Student: The target is a DUF4174 domain-containing protein from Lentimicrobium.

Target sequence: MKALVFVFLIIFYSGMNGIAQNRIQGWNTEKITSIQVELTSPDSETEIYIFNTKQDIDTIISFLKNIDFRELNGNSIDAEVQKNNWKCKIVFQGQRDQVYLYKKSGCVGKTSFLIDDNVIENFRIMVEELLSKAQ

Starting nanobody sequence: QVQLQESGGGLVQAGGSLRLSCAASGTTFSIRSAGWYRQAPGKEREFVATIFLTGFAFYADSVKGRFTISRDNAKNTVYLQMNSLKPEDTAVYYCAVILDGEGRNRYWGQGTQVTVSS

Backbone model:
């Protein structure tokens, strides 16, 4: 009874979490030694930043763990919307999967998701803060 | 001159609560983003929480669910509500802000000690 109920709750809860839960939650962040962020503007100009301090890595990972990745459920993202907006590619040293952020969608590894449309702007703001000089 | 006034630190028993405040003065610009960082003796400074002008907030795993960052735009003040405090939360807590309209300059507070006794 308890073991069966526990397994059922885990499976059911995991299915619900798979719909609403952030896929990055299970990452072993201690293995991540640097993060490369590629930001591409709507005008197709790309800037690349490398973050290799524990503070910066923890900040970026914490941001990503707070994204609500939702299932596409057969929906598609308008290519014109993606073309005319910021794009972000995030590469990790020590984690195989990459992360992509777009206006209304994102990818974790090979899986695509819907995300809130303020995510990439907030991510860009965070990157600016990490690049800022101390006063 | 921009100045950050931190307050609310102190000694508290485990399981207790503290509320930190960080008020920006000497400027007409609003806080674009603000964050809290902490540093325990012998450790590197670590991220705790950030809040943006939009109200979007995010937290380190170690404090999520226990700490809440908030802001009062009229007072140019950021708060950190710390609940269910643990001895491992003992550190000097630093406020950092970026002001809207001043480019990328980040201002740091002097730090406030939080000590959680077991």
């Amino acid at each position: 009874m308890k073991a069966l109920v526990f397994v059922f709750l885990i499976i059911f809860y995991s299915g619900m979490n798979g719909i609403a839960q952030n896929r990055i939650q299970g990452w072993n962040t201690e293995k991540i030694t640097s993060i490369q962020v590629e930001l591409t503007s709507p005008d197709s100009e790309t800037e690349i930043y490398i973050f290799n301090t524990k503070q910066d890595i923890d900040t970026i990972i914490s941001f990503l763990k707070n994204i609500d990745f939702r299932e596409l459920n057969g929906n598609s993202i308008d290519a014109e919307v993606q073309k005319n907006n910021w794009k972000c590619k995030i590469v990790f040293q020590g984690q195989r999967d990459q992360v992509y952020l777009y206006k209304k969608s994102g990818c974790v590894g090979k899986t695509s998701f819907l995300i809130d449309d303020n995510v990439i702007e907030n991510f860009r703001i965070m990157v600016e803060e990490l690049l800022s000089k101390a006063q | 001159q921009v100045q950050l006034q931190e307050s609310g630190g102190g000694l508290v028993q485990a399981g207790g609560s503290l509320r930190l405040s960080c008020a920006a003065s000497g400027t007409t610009f609003s806080i674009r983003s603000a964050g809290w960082y902490r540093q325990a003796p012998g450790k590197e400074r670590e991220f705790v929480a950030t809040i943006f002008l939009t109200g979007f907030a995010f937290y380190a795993d170690s404090v999520k669910g226990r700490f809440t960052i908030s802001r009062d735009n009229a007072k140019n003040t950021v708060y950190l509500q710390m609940n269910s405090l643990k001895p491992e939360d003992t550190a000097v807590y630093y406020c950092a802000v970026i002001l809207d309209g001043e480019g990328r300059n980040r201002y740091w507070g002097q730090g406030t000690q939080v000590t959680v006794s077991s």

Tutor: Every structure and outcome here is computed by a predictive model, and none is a measurement of binding.

Student: Numbering each chain sequentially, what does the nanobody mutation Ser33→Gly in CDR1 do?

Tutor: The starting design has no reliable pose, so Ser33 has no known partner. The candidate ranks lower and is equally hard to place. Glycine may loosen the loop, but there are no contacts to check that against.

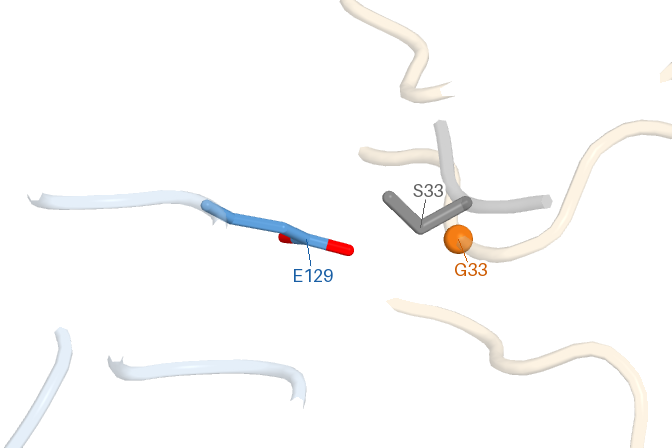
Ser33→Gly near target Glu129, with the old side chain in gray, the new one in orange and target residues in blue. The close-ups each come from a single predicted structure, whose polar contacts are dashed; some don't hold up in repeat predictions, and the text doesn't count them.

Student: What about Phe58→His in CDR2?

Tutor: Phe58 likewise has no dependable contacts in the starting design. Predicted binding is weaker with histidine, and the pose stays uncertain. A more polar ring may suit this position less well.

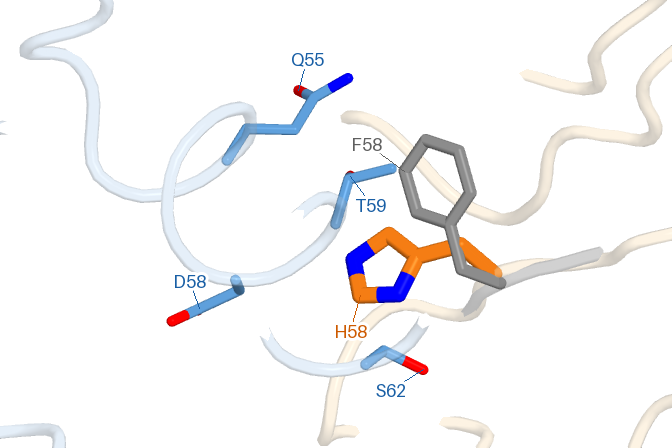
Phe58→His, with the old binder laid onto the new pose, near target Gln55, Asp58, Thr59 and Ser62.

Student: And its neighbor, Ala57→Gly?

Tutor: No partner can be assigned to Ala57. The ranking hardly moves when its methyl group goes, and the pose remains unresolved, so alanine stays.

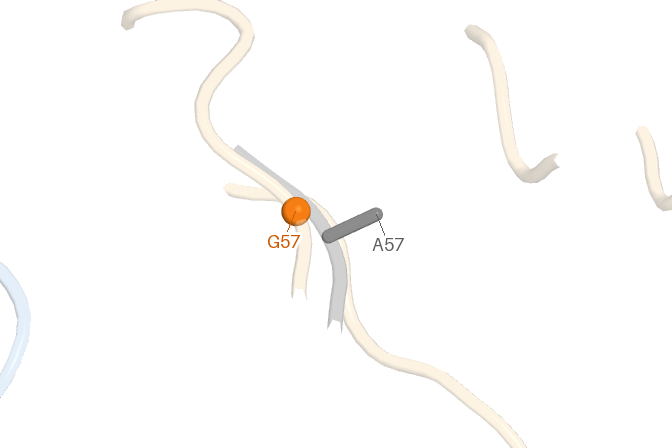
Ala57→Gly, with no target residue close enough to draw.

Student: How does Phe52→Lys, also in CDR2, fare?

Tutor: What Phe52 touches is unknown at this stage. The candidate comes out behind in the prediction, again without a trustworthy pose. Trading an aromatic ring for a flexible, charged chain could remove useful nonpolar surface.

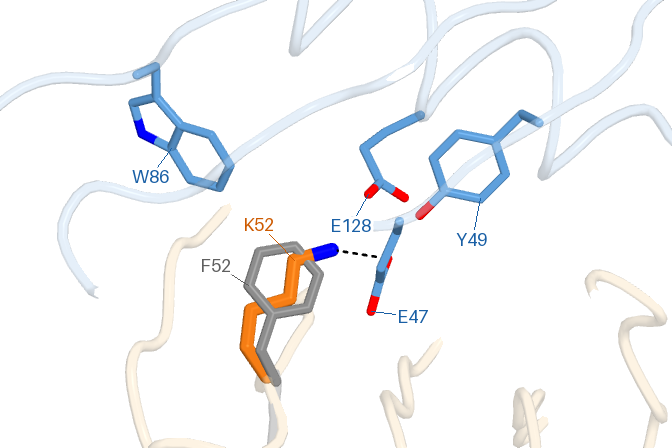
Phe52→Lys, with the old binder laid onto the new pose, near target Glu47, Tyr49, Trp86 and Glu128.

Student: What happens with Ile98→Thr in CDR3?

Tutor: Ile98 has no established contacts either. This candidate comes out ahead in the prediction and becomes the current lead. A credible pose emerges, with Thr98 resting against the target's helical Glu129. A smaller, more polar side chain is probably easier to accommodate beside that carboxylate.

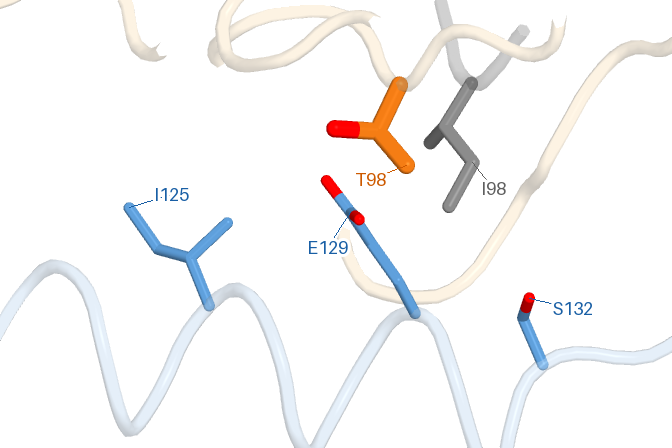
Ile98→Thr near target Ile125, Glu129 and Ser132.

Student: With Thr98 in place, what does Ala57→His do?

Tutor: Ala57 only grazes target Asn66. Predicted binding is about the same, so the current lead stands. Histidine also just brushes Asn66, which suggests that this position lies at the edge of the interface, where size matters little.

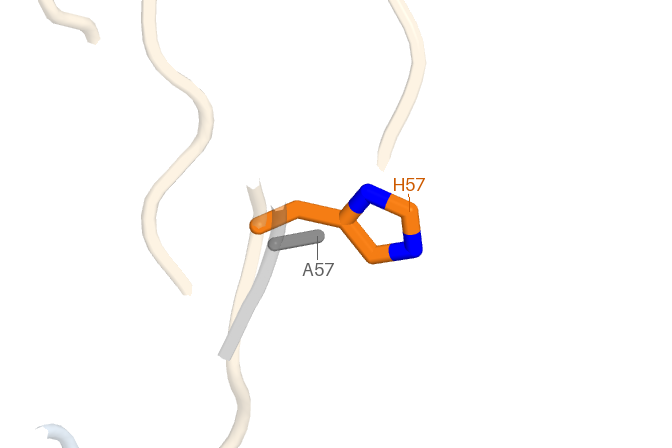
Ala57→His, with no target residue close enough to draw.

Student: And Phe58→Tyr?

Tutor: In the current lead, Phe58 lies against target Thr59, Ser62, Phe63, Asn66 and Met126, all in helices. The mutation is expected to reduce affinity. Tyrosine keeps these contacts except Met126. Elsewhere, binder Tyr37 loses its packing on target Gln55, binder Asn105 its hydrogen bond to Gln135, and binder Arg106 its packing on Ser132. The added hydroxyl may fit poorly in this partly nonpolar patch and shift the nanobody.

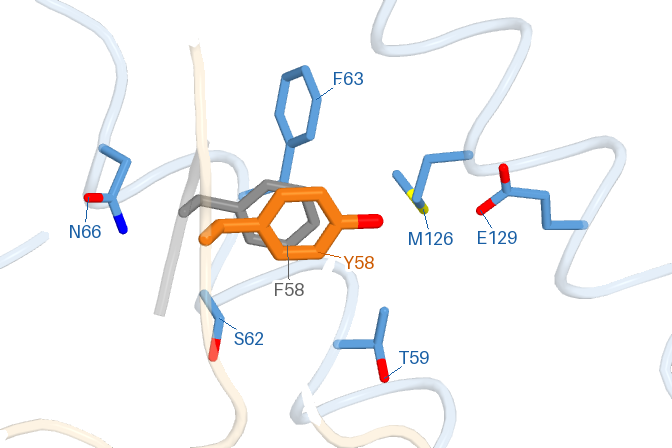
Phe58→Tyr among target Thr59, Ser62, Phe63, Asn66, Met126 and Glu129.

Student: What comes of Arg104→Met in CDR3?

Tutor: Arg104 hydrogen-bonds to target Tyr49 and leans on Glu128 and Ser132. The candidate ranks lower. Methionine settles against Leu131 and Ser132, with a backbone hydrogen bond to the latter, but gives up Tyr49 and Glu128. The site seems to prefer a hydrogen-bond donor carrying positive charge.

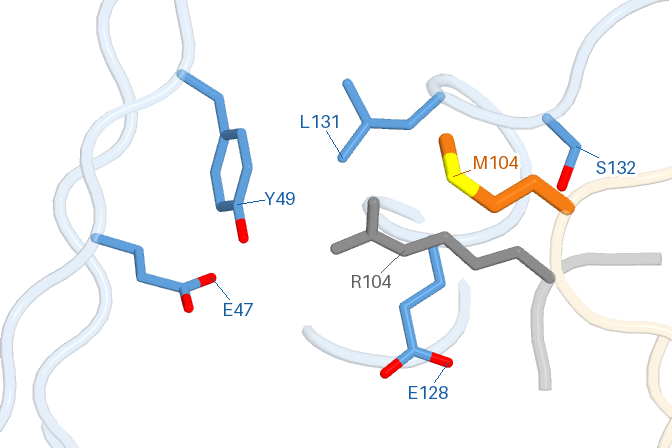
Arg104→Met near target Glu47, Tyr49, Glu128, Leu131 and Ser132.

Student: And next door, Asn105→Leu?

Tutor: Asn105 sits against the target's terminal Gln135 and hydrogen-bonds to it. Predicted binding is much weaker, and the model can no longer place the nanobody reliably. Leucine is similar in size but has no polar side-chain atoms, so the amide probably helps anchor CDR3.

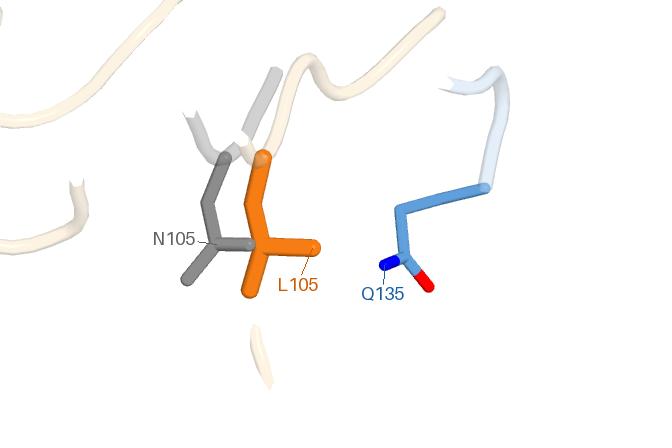
Asn105→Leu beside target Gln135.

Student: How about Gly103→Arg in the same loop?

Tutor: Gly103 makes no lasting contact with the target. The mutation is expected to enhance affinity, and the current lead now carries it along with Thr98. Arg103 forms a salt bridge with target Glu128, so the likely gain is a positive charge within reach of an acidic stretch of helix.

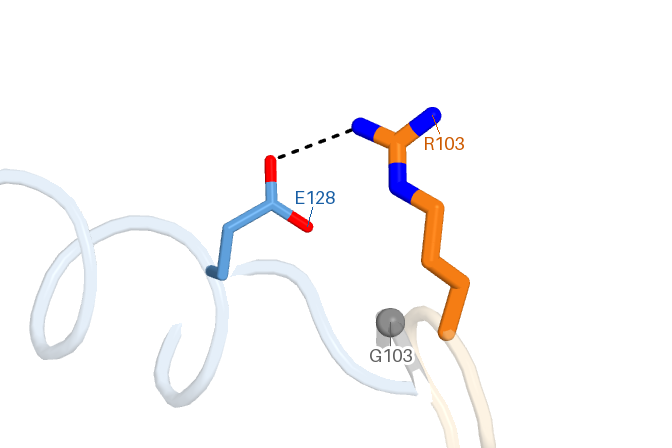
Gly103→Arg beside target Glu128.

Student: What does Arg106→Lys, also in CDR3, change?

Tutor: Arg106 packs against target Glu129 and hydrogen-bonds to its backbone, while its own backbone pairs with those of Lys133 and Gln135. The candidate ranks higher and takes over as the current lead. Lysine keeps all of this, adds a salt bridge with Glu129 and packs against Ser132. The binder's framework Tyr37 gains a hydrogen bond to Glu129, although binder Arg104 stops packing on Glu128. Lysine's compact charged tip may fit better around Glu129.

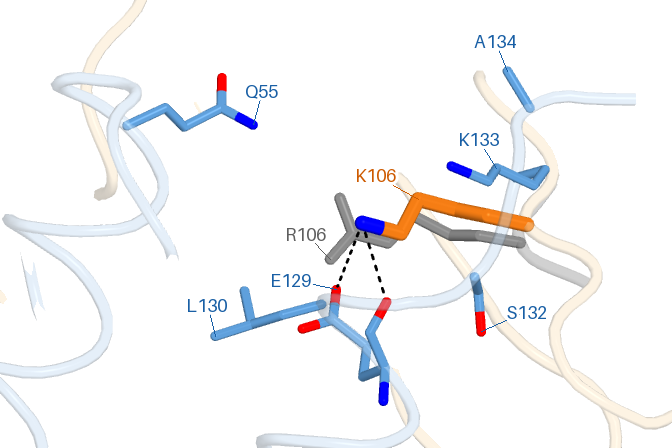
Arg106→Lys near target Gln55, Glu129, Leu130, Ser132, Lys133 and Ala134.

Student: On that design, what about Asp100→Glu in CDR3?

Tutor: Asp100 has no regular partner on the target. The candidate comes out behind in the prediction. Glutamate finds no partner either, so the contacts don't explain the result.

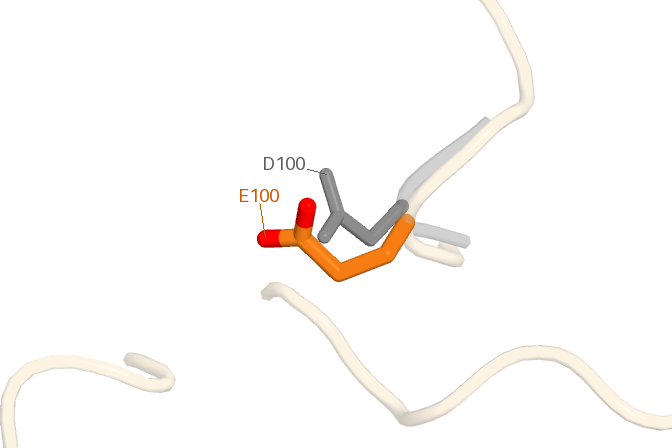
Asp100→Glu, with no target residue close enough to draw.

Student: And Phe29→Ser in CDR1?

Tutor: Phe29 also makes no consistent target contact. Predicted binding is weaker with serine, which makes none itself. Binder Lys106 loses its salt bridge with target Glu129, while binder Arg103 gains one with Glu128 and Arg104 packs there. The Arg103 bridge is thus not a steady feature of the current lead. Phe29 may support the nanobody's loops from within, making the effect indirect.

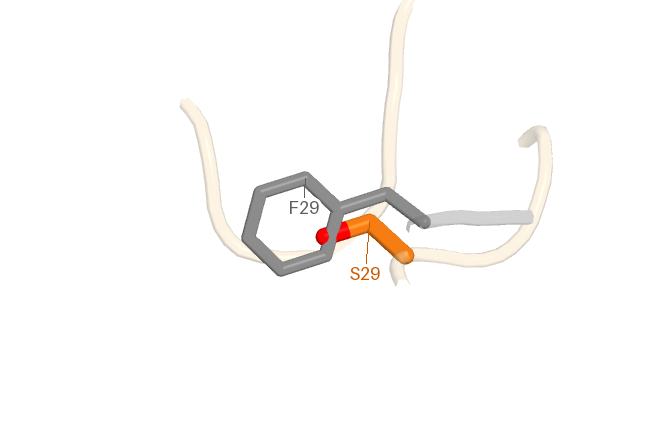
Phe29→Ser, with no target residue close enough to draw.

Student: What does Phe58→Tyr do now that Arg103 and Lys106 are present?

Tutor: Phe58 still lies against target Thr59, Ser62, Phe63, Asn66 and Met126. This time the candidate ranks far lower. Tyrosine again loses Met126, and binder Lys106 loses its salt bridge with Glu129. Binder Arg32 gains contact with target Ile125, and Arg103 and Arg104 with Glu128, but these evidently don't compensate. Losing Met126 in both backgrounds suggests that the patch favors a plain nonpolar ring.

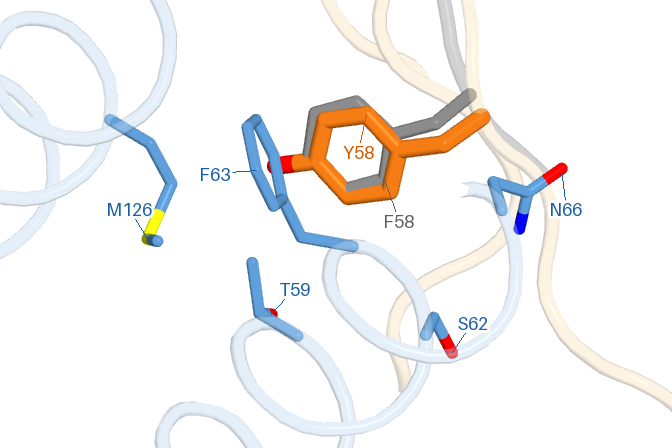
Phe58→Tyr among target Thr59, Ser62, Phe63, Asn66 and Met126.

Student: What about the reverse swap at the next position, Tyr59→Phe?

Tutor: Tyr59 only skims target Ser62. The candidate comes out level in the prediction, so tyrosine is kept. Phenylalanine makes the same light contact, and the hydroxyl appears to contribute little.

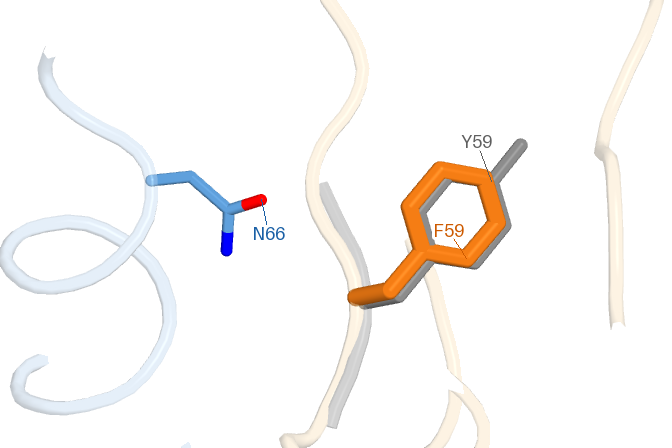
Tyr59→Phe near target Asn66.

Student: How does Lys106→Gln fare?

Tutor: Lys106 holds target Glu129 through a salt bridge, a hydrogen bond and packing, touches Ser132, and pairs its backbone with Lys133 and Gln135. The mutation is expected to reduce affinity sharply. Glutamine merely brushes Glu129, Ser132 and Lys133. Binder Tyr37 lets go of target Gln55 and Glu129, and binder Phe52 of Met126, while CDR1 picks up contacts with Ile125, Glu128 and Glu129. Polarity without charge seems insufficient to hold the pose.

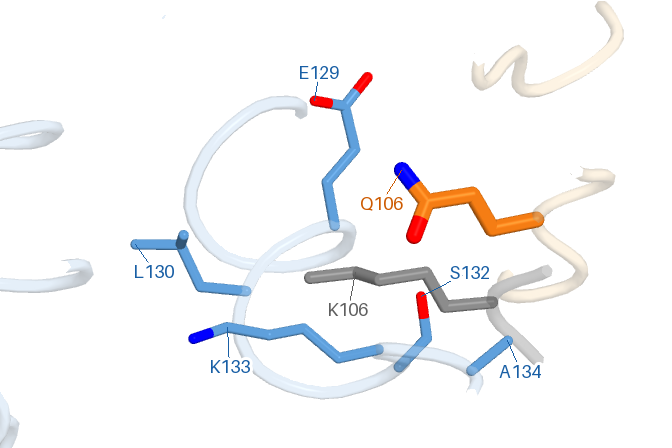
Lys106→Gln near target Glu129, Leu130, Ser132, Lys133 and Ala134.

Student: And Lys106→Leu?

Tutor: This replaces the same lysine, with its links to Glu129 and the target's tail. The candidate comes out far behind in the prediction. Leucine packs against Glu129, Ser132 and Lys133 but forms no salt bridge or hydrogen bonds. Binder Arg104 loses its bonds to target Glu128 and Lys133, and binder Asn105 its bond to Gln135, despite new contacts from binder Arg32, Arg104 and Trp108. Taken with glutamine, this points to a need for a long, positively charged side chain.

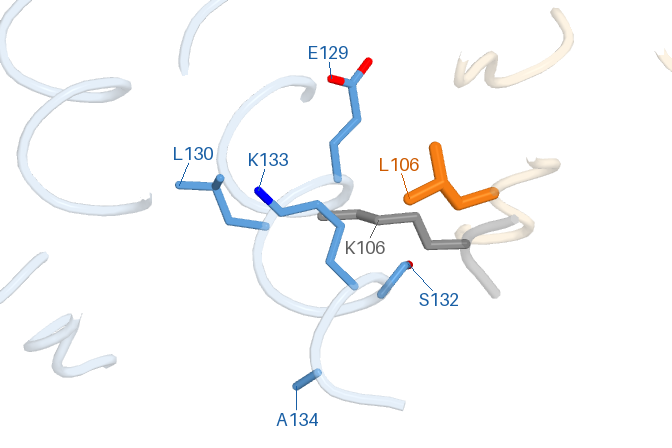
Lys106→Leu near target Glu129, Leu130, Ser132, Lys133 and Ala134.

Student: What does Tyr59→Asn in CDR2 do?

Tutor: Tyr59 has just its faint contact with target Ser62. The candidate ranks lower, and the current lead is unchanged. Asparagine grazes Ser62 and Asn66, binder Asp61 gains packing on target Lys65, and binder Arg103 a salt bridge with Glu128. These contacts don't account for the decline. Since phenylalanine is tolerated, the ring may support the nanobody's own structure.

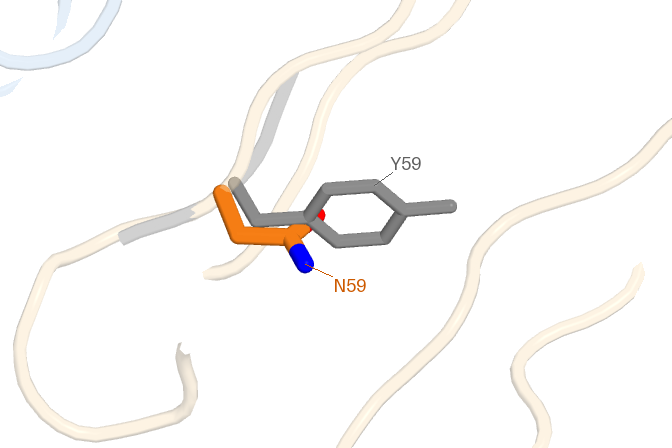
Tyr59→Asn, with no target residue close enough to draw.

Student: Which design is best overall?

Tutor: The one carrying Ile98→Thr, Gly103→Arg and Arg106→Lys. It ranks far higher than the start and has a confidently predicted interface.

Final sequence: QVQLQESGGGLVQAGGSLRLSCAASGTTFSIRSAGWYRQAPGKEREFVATIFLTGFAFYADSVKGRFTISRDNAKNTVYLQMNSLKPEDTAVYYCAVTLDGERRNKYWGQGTQVTVSS

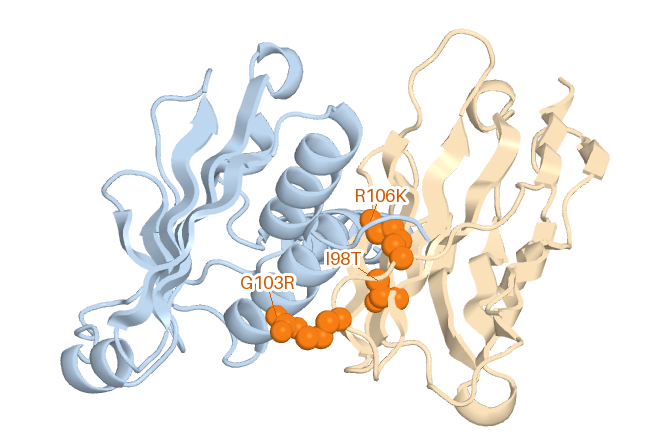
The final complex, with the target in pale blue, the binder in pale orange and the side chains that differ from the start as orange spheres.

Student: So what does this target want from a binder?

Tutor: The predictions favor a positively charged, polar CDR3 against the acidic end of the target's last helix and its tail. Lysine suits binder position 106 best of the residues tried, pairing with target Glu129, which binder Ser33, Tyr37 and Thr98 also contact. Binder Arg104 reaches target Tyr49 and Glu128, Asn105 hydrogen-bonds to Gln135, and backbone bonds from positions 104 and 106 fasten the tail. Arginine is favored at 103 too, although its salt bridge comes and goes.

Beside this, the models favor aromatic packing on the target's helices. Binder Phe52, Phe56 and Phe58 gather around target Phe63, with Phe52 and Phe58 also reaching Met126. Framework Phe47 covers target Thr59 and Ser62, while binder Thr54 hydrogen-bonds to Asn122 and binder Asp61 pairs with Lys65, though those binder positions are untested.

The predictions argue against neutral replacements at binder positions 104 and 106, a hydrophobic one at 105, a more polar ring at 58 and, less certainly, lysine at 52 or glycine at 33. Position 57 tolerates change, but little contact does not make a position free: the models also prefer keeping Phe29, Asp100 and an aromatic ring at 59.